# Nanobody variants against a Staphylococcaceae acetyltransferase

A phenylalanine on one of the target's strands stood out at this site, surrounded by hydrophobic side chains from the nanobody's CDR1, CDR2 and framework. The target was an acetyltransferase from Staphylococcaceae. All structures and binding effects here were computed, so they are presumably sensible guesses rather than measurements.

Target sequence: MLPDSTIYVYYADNQIIGFAGLYEQYIAGIFITDNYRNKGRGRLILERLKTDYSVLNLHVYEKNEGATRFYTKHHFEIRSKEFEEATQEYEYLMEWSSN

Starting nanobody: QWQLVESGGGLVQAGGSLRLSCTASGFTISRAMMGWYRQTAGNEREWVAWIFPFGATIYADSVKGRFTISRDNAKNTVYLQMNSLKPEDTAVYYCAAAPPGSVADESDLYWGQGTPVTVSS

Predicted starting complex, target first:
């Protein structure tokens, strides 16, 4: 069964420039296209999500230091670290809450 | 190493159909956004379709209604069904993956090597 999901779509110049996909409070992904990539666009997407949610969470591979820094800068915290057998990689579960 | 391998490209008459496949190795697509891009001669690579881990999809306007992206997590594979093909769909098609936590930067995507598609009139 497909879970409940929400897609946020971001437009500029009547073109889709990015999107974010969530299942309930879980961020499955955030993407901005190269044509409209600007420093800070990921922040704007996160700030919009924070107006609609009181808790947000996601996974980040440990090796993805850039993503970890980005989410930490935006007040997500590492809640746990798990080993994923299929990739032989460790992942963080990261979470932000409004309180 | 994390790899994406496309297949299914080729020559097809206008109005015809092709199905592209992209199999991932070295990571699981189960929690990744998966997508397709294409590049025509002399132009930048452009986004065509994305599918979220939970099955929701989004398409570029130029392909909406004609192309369908789908995923099979058990086979670690994503597909692009291309119907009602037009000469302007002629391009090299690239599979892309955005693993969990990727943030809005195509430099962080994993890419396949591409599969050429030619649509003759």
């Amino acid at each position: 069964m497909l879970p409940d999901s929400t897609i946020y779509v971001y437009y500029a110049d009547n073109q889709i420039i990015g999107f974010a996909g969530l299942y309930e409070q879980y961020i499955a992904g955030i993407f901005i296209t190269d044509n409209y990539r600007n420093k800070g666009r990921g922040r704007l997407i996160l700030e919009r999500l924070k107006t609609d949610y009181s808790v947000l969470n996601l996974h980040v591979y440990e090796k993805n230091e850039g993503a970890t820094r980005f989410y930490t800068k935006h007040h997500f915290e590492i809640r746990s670290k798990e080993f994923e057998e299929a990739t032989q990689e460790y992942e963080y579960l990261m979470e932000w809450s409004s309180n | 190493q994390w790899q994406l391998v496309e297949s299914g490209g080729g020559l097809v008459q206008a109005g015809g159909s092709l199905r592209l496949s992209c199999t991932a190795s070295g990571f699981t697509i189960s929690r990744a956004m998966m997508g397709w891009y294409r590049q025509t001669a002399g132009n930048e690579r452009e986004w065509v379709a994305w599918i979220f881990p939970f099955g929701a999809t989004i398409y570029a306007d130029s392909v909406k209604g004609r192309f369908t992206i789908s995923r099979d997590n058990a086979k670690n594979t994503v597909y692009l069904q291309m119907n009602s093909l037009k000469p302007e769909d002629t391009a090299v098609y690239y599979c892309a993956a955005a693993p969990p936590g990727s943030v809005a930067d195509e430099s962080d995507l994993y890419w396949g090597q591409g599969t050429p598609v030619t649509v003759s009139s």

That phenylalanine was target F19. Numbering runs sequentially along each chain, without an antibody scheme. Each trial was compared with the parent sequence, meaning the best design up to that point.

## CDR3 away from the target

In trial 1, D108N probably improved binding, going by the prediction, and it entered the parent sequence. Neither side chain kept steady contact with the target. Elsewhere, binder D105 settled against target D34, while binder E106 gained a hydrogen bond to target T33 and moved its charge away from D34. Binder P100 and V103 lost contact with target H59 and Y71, respectively. Removing a negative charge may have suited this acidic target, but any benefit appeared indirect.

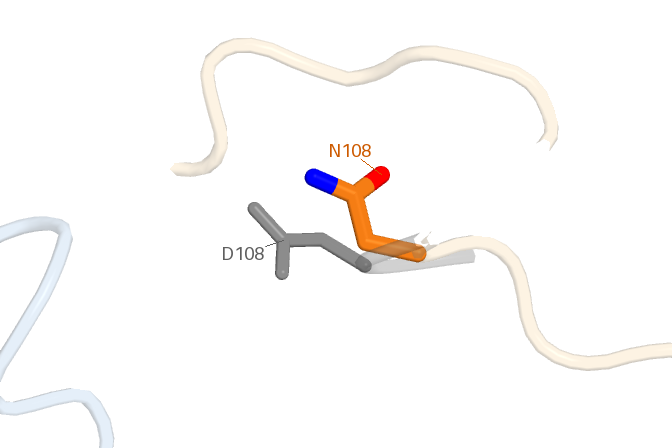
D108N, with the old side chain gray and the new one orange; target residues, blue in close-ups, were too distant to draw. Throughout, dashed lines are the polar contacts of just the one model drawn; the text follows the consensus of the predictions, so the two can differ.

## CDR1 at the acidic patch, CDR2 and CDR3 along the strands

In this binder, R31D (trial 2) reduced predicted binding. The arginine had rested against target H59 and formed a salt bridge with target E91. Aspartate lost both and brought a negative charge near target E84, which likely repelled it.

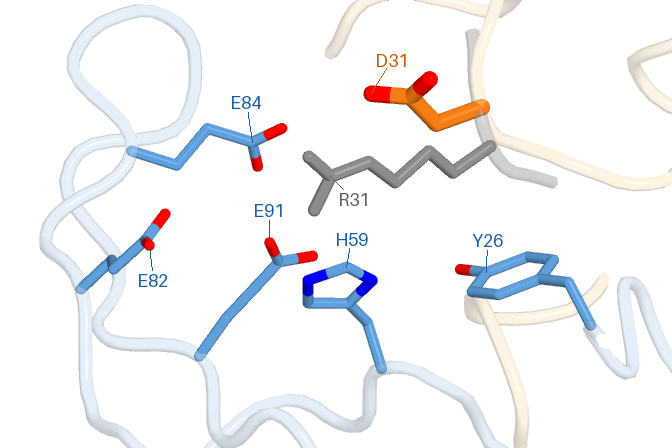
R31D beside target H59, E84 and E91.

Modelled binding to the target under P53N (trial 3) was impaired. Proline had sat against target A28, which asparagine only grazed. A polar amide was presumably a poorer partner for that methyl group, and proline's rigidity may also have helped shape CDR2.

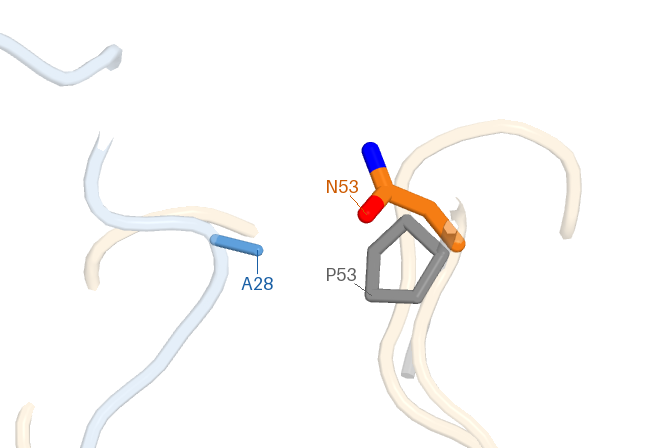
P53N beside target A28.

In trial 4, R31L probably impaired binding, as computed. Leucine gave up the contact with target H59 and the salt bridge, and hardly reached target E84 and E91. It introduced no repulsive charge, which suggested that arginine itself contributed something useful.

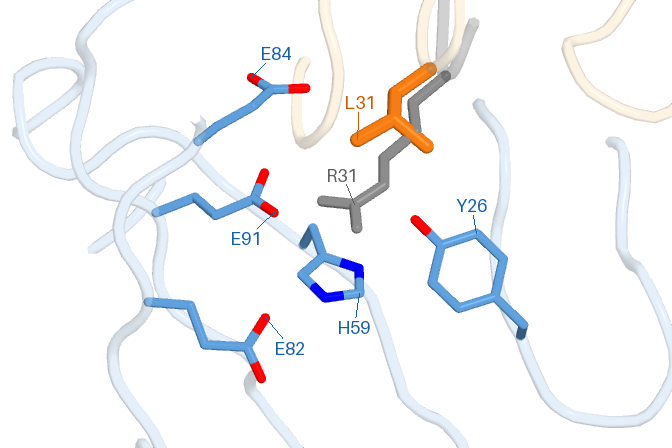
R31L near target H59, E84 and E91.

In this binder, R31N (trial 5) lowered expected binding. Asparagine made a hydrogen bond to target E84 in place of arginine's contacts with target H59 and E91. A short, neutral donor apparently could not replace a long, charged one.

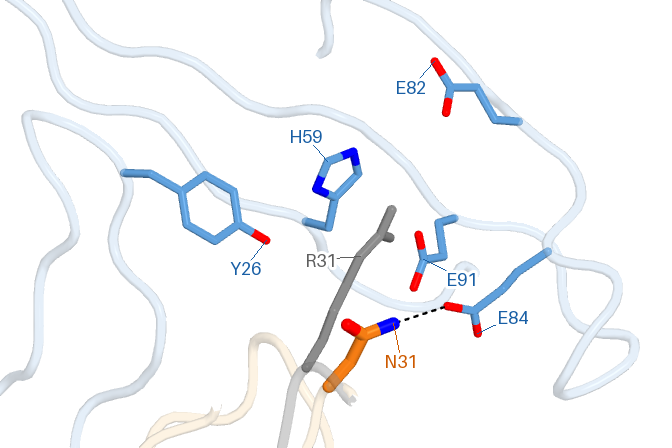
R31N with target H59, E84 and E91.

Predicted binding under A104Y (trial 6) was impaired. Both residues made backbone hydrogen bonds with target I30 and I32, and the ring added no steady contact. Farther off, binder T28 lost target A86. The bulk may have been awkward so close to the target's backbone, though the contacts did not establish a cause.

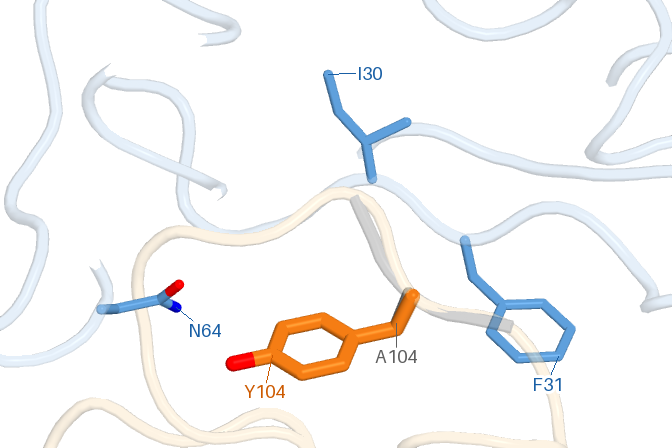
A104Y near target I30, F31 and N64.

In trial 7, F52L probably made no difference to modelled binding, and the parent sequence stayed. Phenylalanine had covered target I7, F19, A20 and G21, whereas leucine kept only F19 and G21. Binder F54 also traded target S5, G21 and L22 for Y26. Hydrophobic cover over F19 and G21 seemed sufficient at binder position 52.

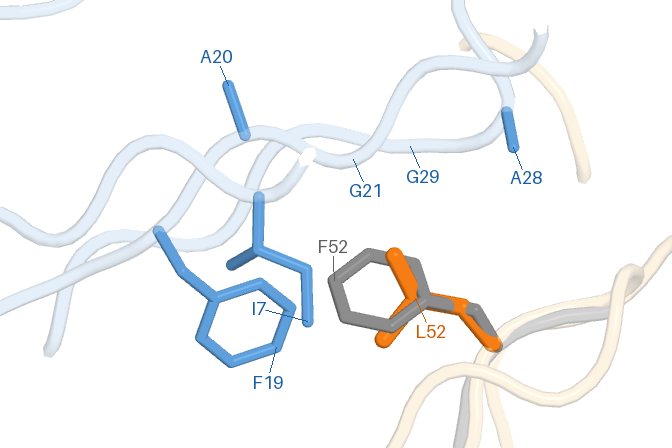
F52L with target I7, F19, A20 and G21.

In this binder, R31Y (trial 8) reduced computed binding. Tyrosine leaned on target E84 but reproduced neither the contact with target H59 nor the salt bridge. Acidic, aliphatic, amide and aromatic replacements had all fallen short, pointing to a preference for positive charge with reach.

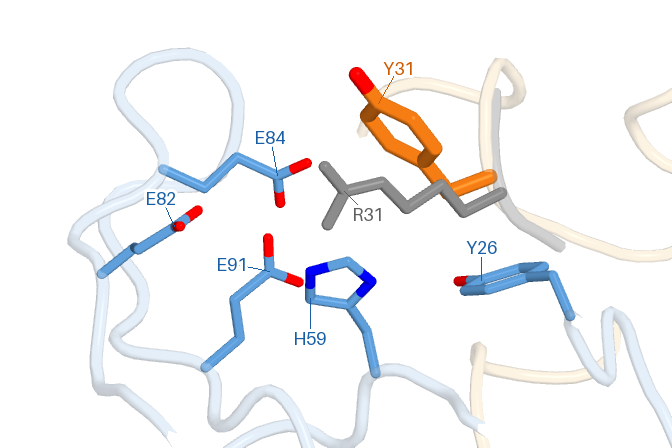
R31Y beside target H59, E84 and E91.

Binding to the target under M33F (trial 9) was predicted to suffer. Methionine had touched target F19, G29 and F31, but phenylalanine left both aromatic partners and lay against A28 and G29. CDR3 gained backbone hydrogen bonds, while binder T28, R31 and F52 lost contacts. The rigid ring may have nudged the surrounding loops out of place.

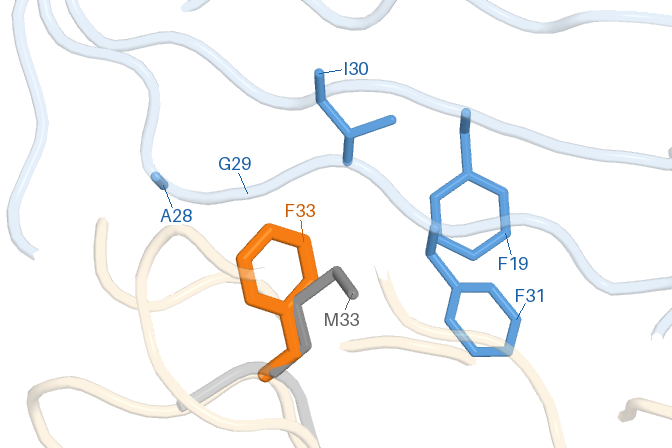
M33F among target F19, A28, G29 and F31.

## CDR3 around target Y61 and F31

In trial 10, P100L probably left binding unchanged, by the prediction, and was not kept. Leucine retained proline's contact with target Y61 and added target H59. However, binder R31 lost H59 and binder T28 lost target A86, so the changes may have cancelled out.

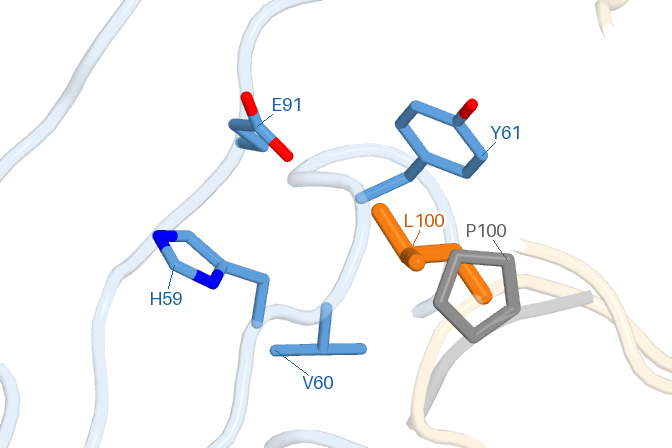
P100L beside target H59, V60 and Y61.

In this binder, F52Y+G101T (trial 11) sharply reduced predicted binding. Tyrosine kept most of phenylalanine's contacts and added hydrogen bonds to the backbone of target G21 and G29. Glycine's backbone had hydrogen-bonded to target H59 and Y71. Threonine lost the Y71 bond, pressed against target Y26, A28, L58 and H59, and bonded to the backbones of A28 and H59.

More contacts did not mean a better fit. Burying the tyrosine hydroxyl or crowding the glycine site could have been costly, but neither swap was tried alone.

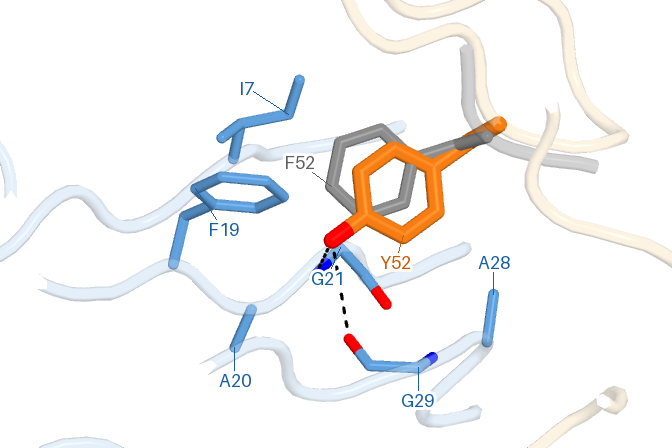
F52Y, one swap of the pair, with target F19, G21, A28 and G29.

Expected binding under P99E (trial 12) was improved, and the swap joined D108N in the parent sequence. Proline had made no steady contact in the preceding parent. Glutamate reached target Y61 and N64 and hydrogen-bonded to N64, while binder A104 regained contact with target F31. The gain plausibly came from a side chain long enough to lie along the tyrosine and accept a bond from the amide.

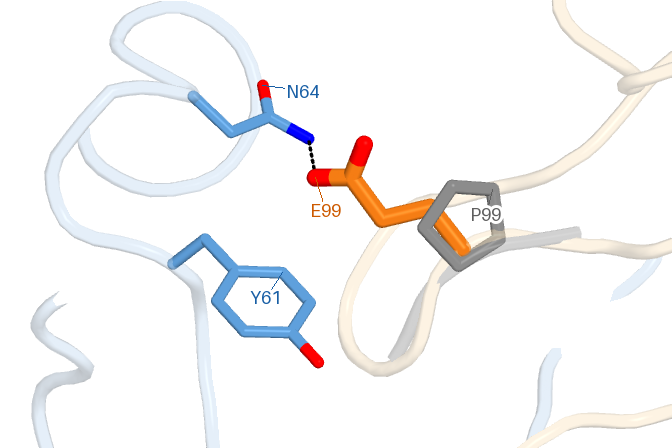
P99E beside target Y61 and N64.

In trial 13, L109V probably weakened binding, as modelled. Both side chains only brushed target F31, so direct contacts explained little. Binder V103 gained target I30, but binder E106 lost its hydrogen bond to target T33, hinting that the beta-branched valine altered the loop.

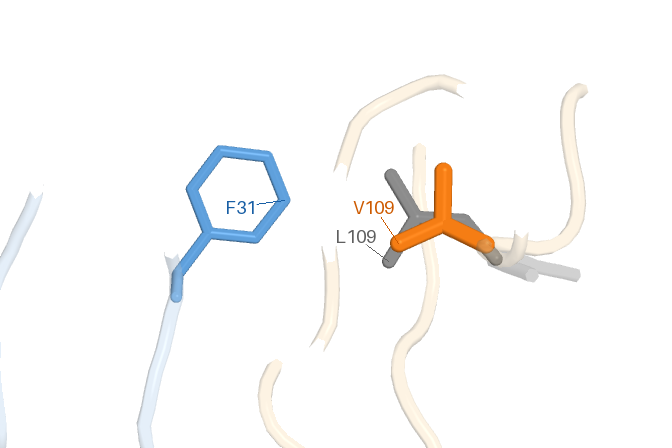
L109V near target F31.

In this binder, A104Q (trial 14) reduced predicted binding. The backbone bonds to target I30 and I32 survived, but glutamine lost alanine's contact with target F31, which binder L109 now touched. Together with the tyrosine result, this suggested that binder position 104 suited a small side chain.

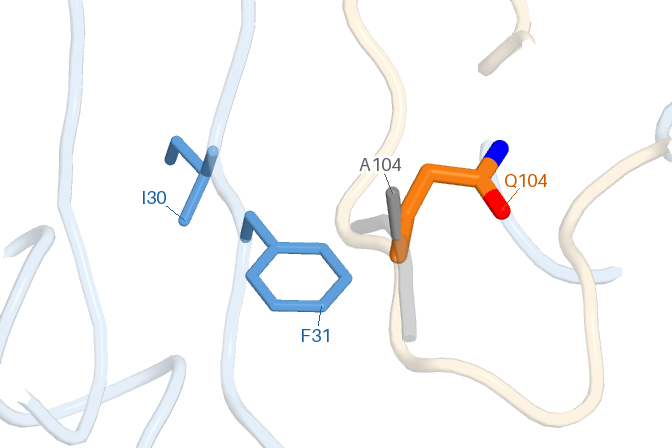
A104Q beside target I30 and F31.

## CDR1 and CDR2 at the rim and hydrophobic patch

Computed binding under F54Y (trial 15) was preserved, and the parent sequence kept phenylalanine. Tyrosine retained contacts with target S5, G21, L22, Y23 and A28, reached target L2, and hydrogen-bonded to the L22 backbone. That bond may only have repaid the cost of taking the hydroxyl out of water.

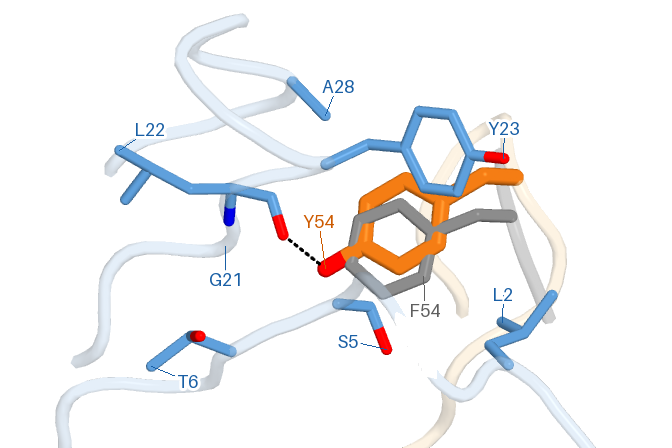
F54Y with target L2, S5, L22 and Y23.

In trial 16, F27Y probably had no effect on predicted binding and was not carried forward. Phenylalanine had just skimmed target T87. Tyrosine met target Y61, K63, T87 and E89 and hydrogen-bonded to K63, but binder W2 lost its hold on Y61, perhaps offsetting the gain.

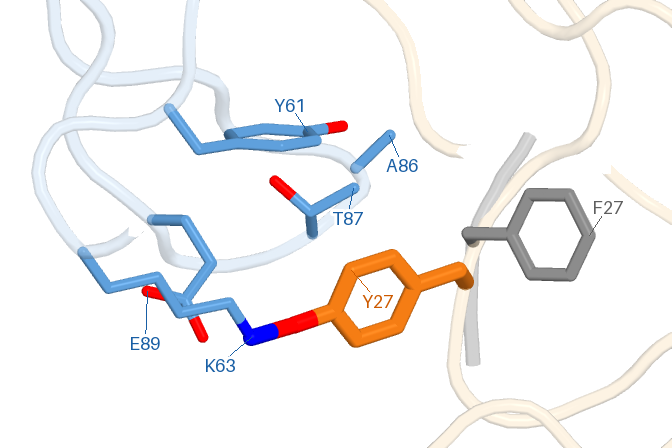
F27Y near target Y61, K63, T87 and E89.

In this binder, M33L+A56G (trial 17) boosted modelled binding, and both swaps were kept. Leucine held on to target F19 but dropped methionine's contact with target G29. Glycine largely gave up alanine's contact with target I7, which binder F54 now reached. Leucine may have fitted with less loss of flexibility, or glycine may have made room for F54, but their contributions could not be separated.

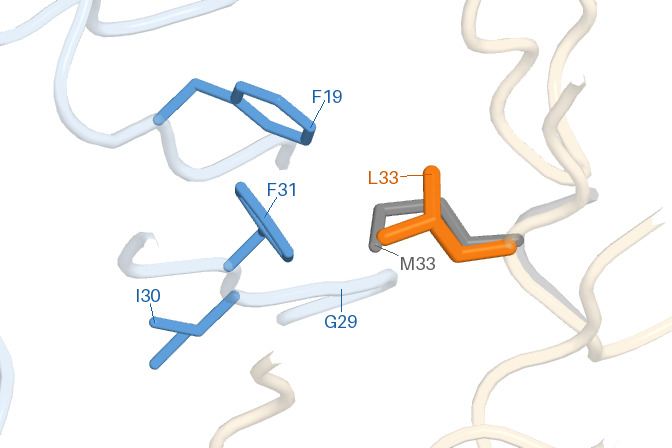
M33L, one swap of the pair, beside target F19, G29 and F31.

## The whole interface

The best design carried M33L+A56G+P99E+D108N. Its predicted binding was far better than the starting nanobody's, and its interface was modelled with confidence.

Final sequence: QWQLVESGGGLVQAGGSLRLSCTASGFTISRALMGWYRQTAGNEREWVAWIFPFGGTIYADSVKGRFTISRDNAKNTVYLQMNSLKPEDTAVYYCAAAEPGSVADESNLYWGQGTPVTVSS

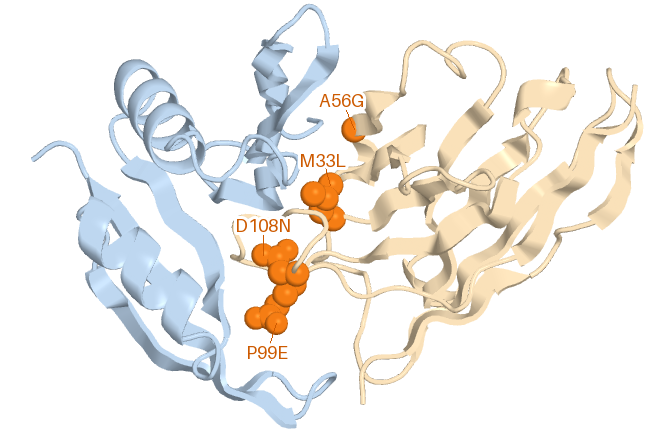
The final complex, with the target pale blue, the binder pale orange and side chains that differ from the start as orange spheres.

The predictions favored a hydrophobic binder face over target I7, F19, A28 and F31, built from L33, W50, F52, P53, F54 and I58. Leucine at 52 and tyrosine at 54 were tolerated, while L33 and G56 were supported only as a pair. Beside this face, they favored binder R31 reaching target E84 and E91.

In CDR3, the preferred arrangement had glutamate at 99 against target Y61 and N64, a small alanine at 104 with its backbone bonded to target I30 and I32, and neutral asparagine at 108. Binder D105 and E106 supplied polar contacts with target R37 and T33, though neither was varied.

The predictions argued against losing the binder's arginine at 31, placing phenylalanine at 33 or asparagine at 53, enlarging 104, shortening 109 to valine, or combining F52Y with G101T.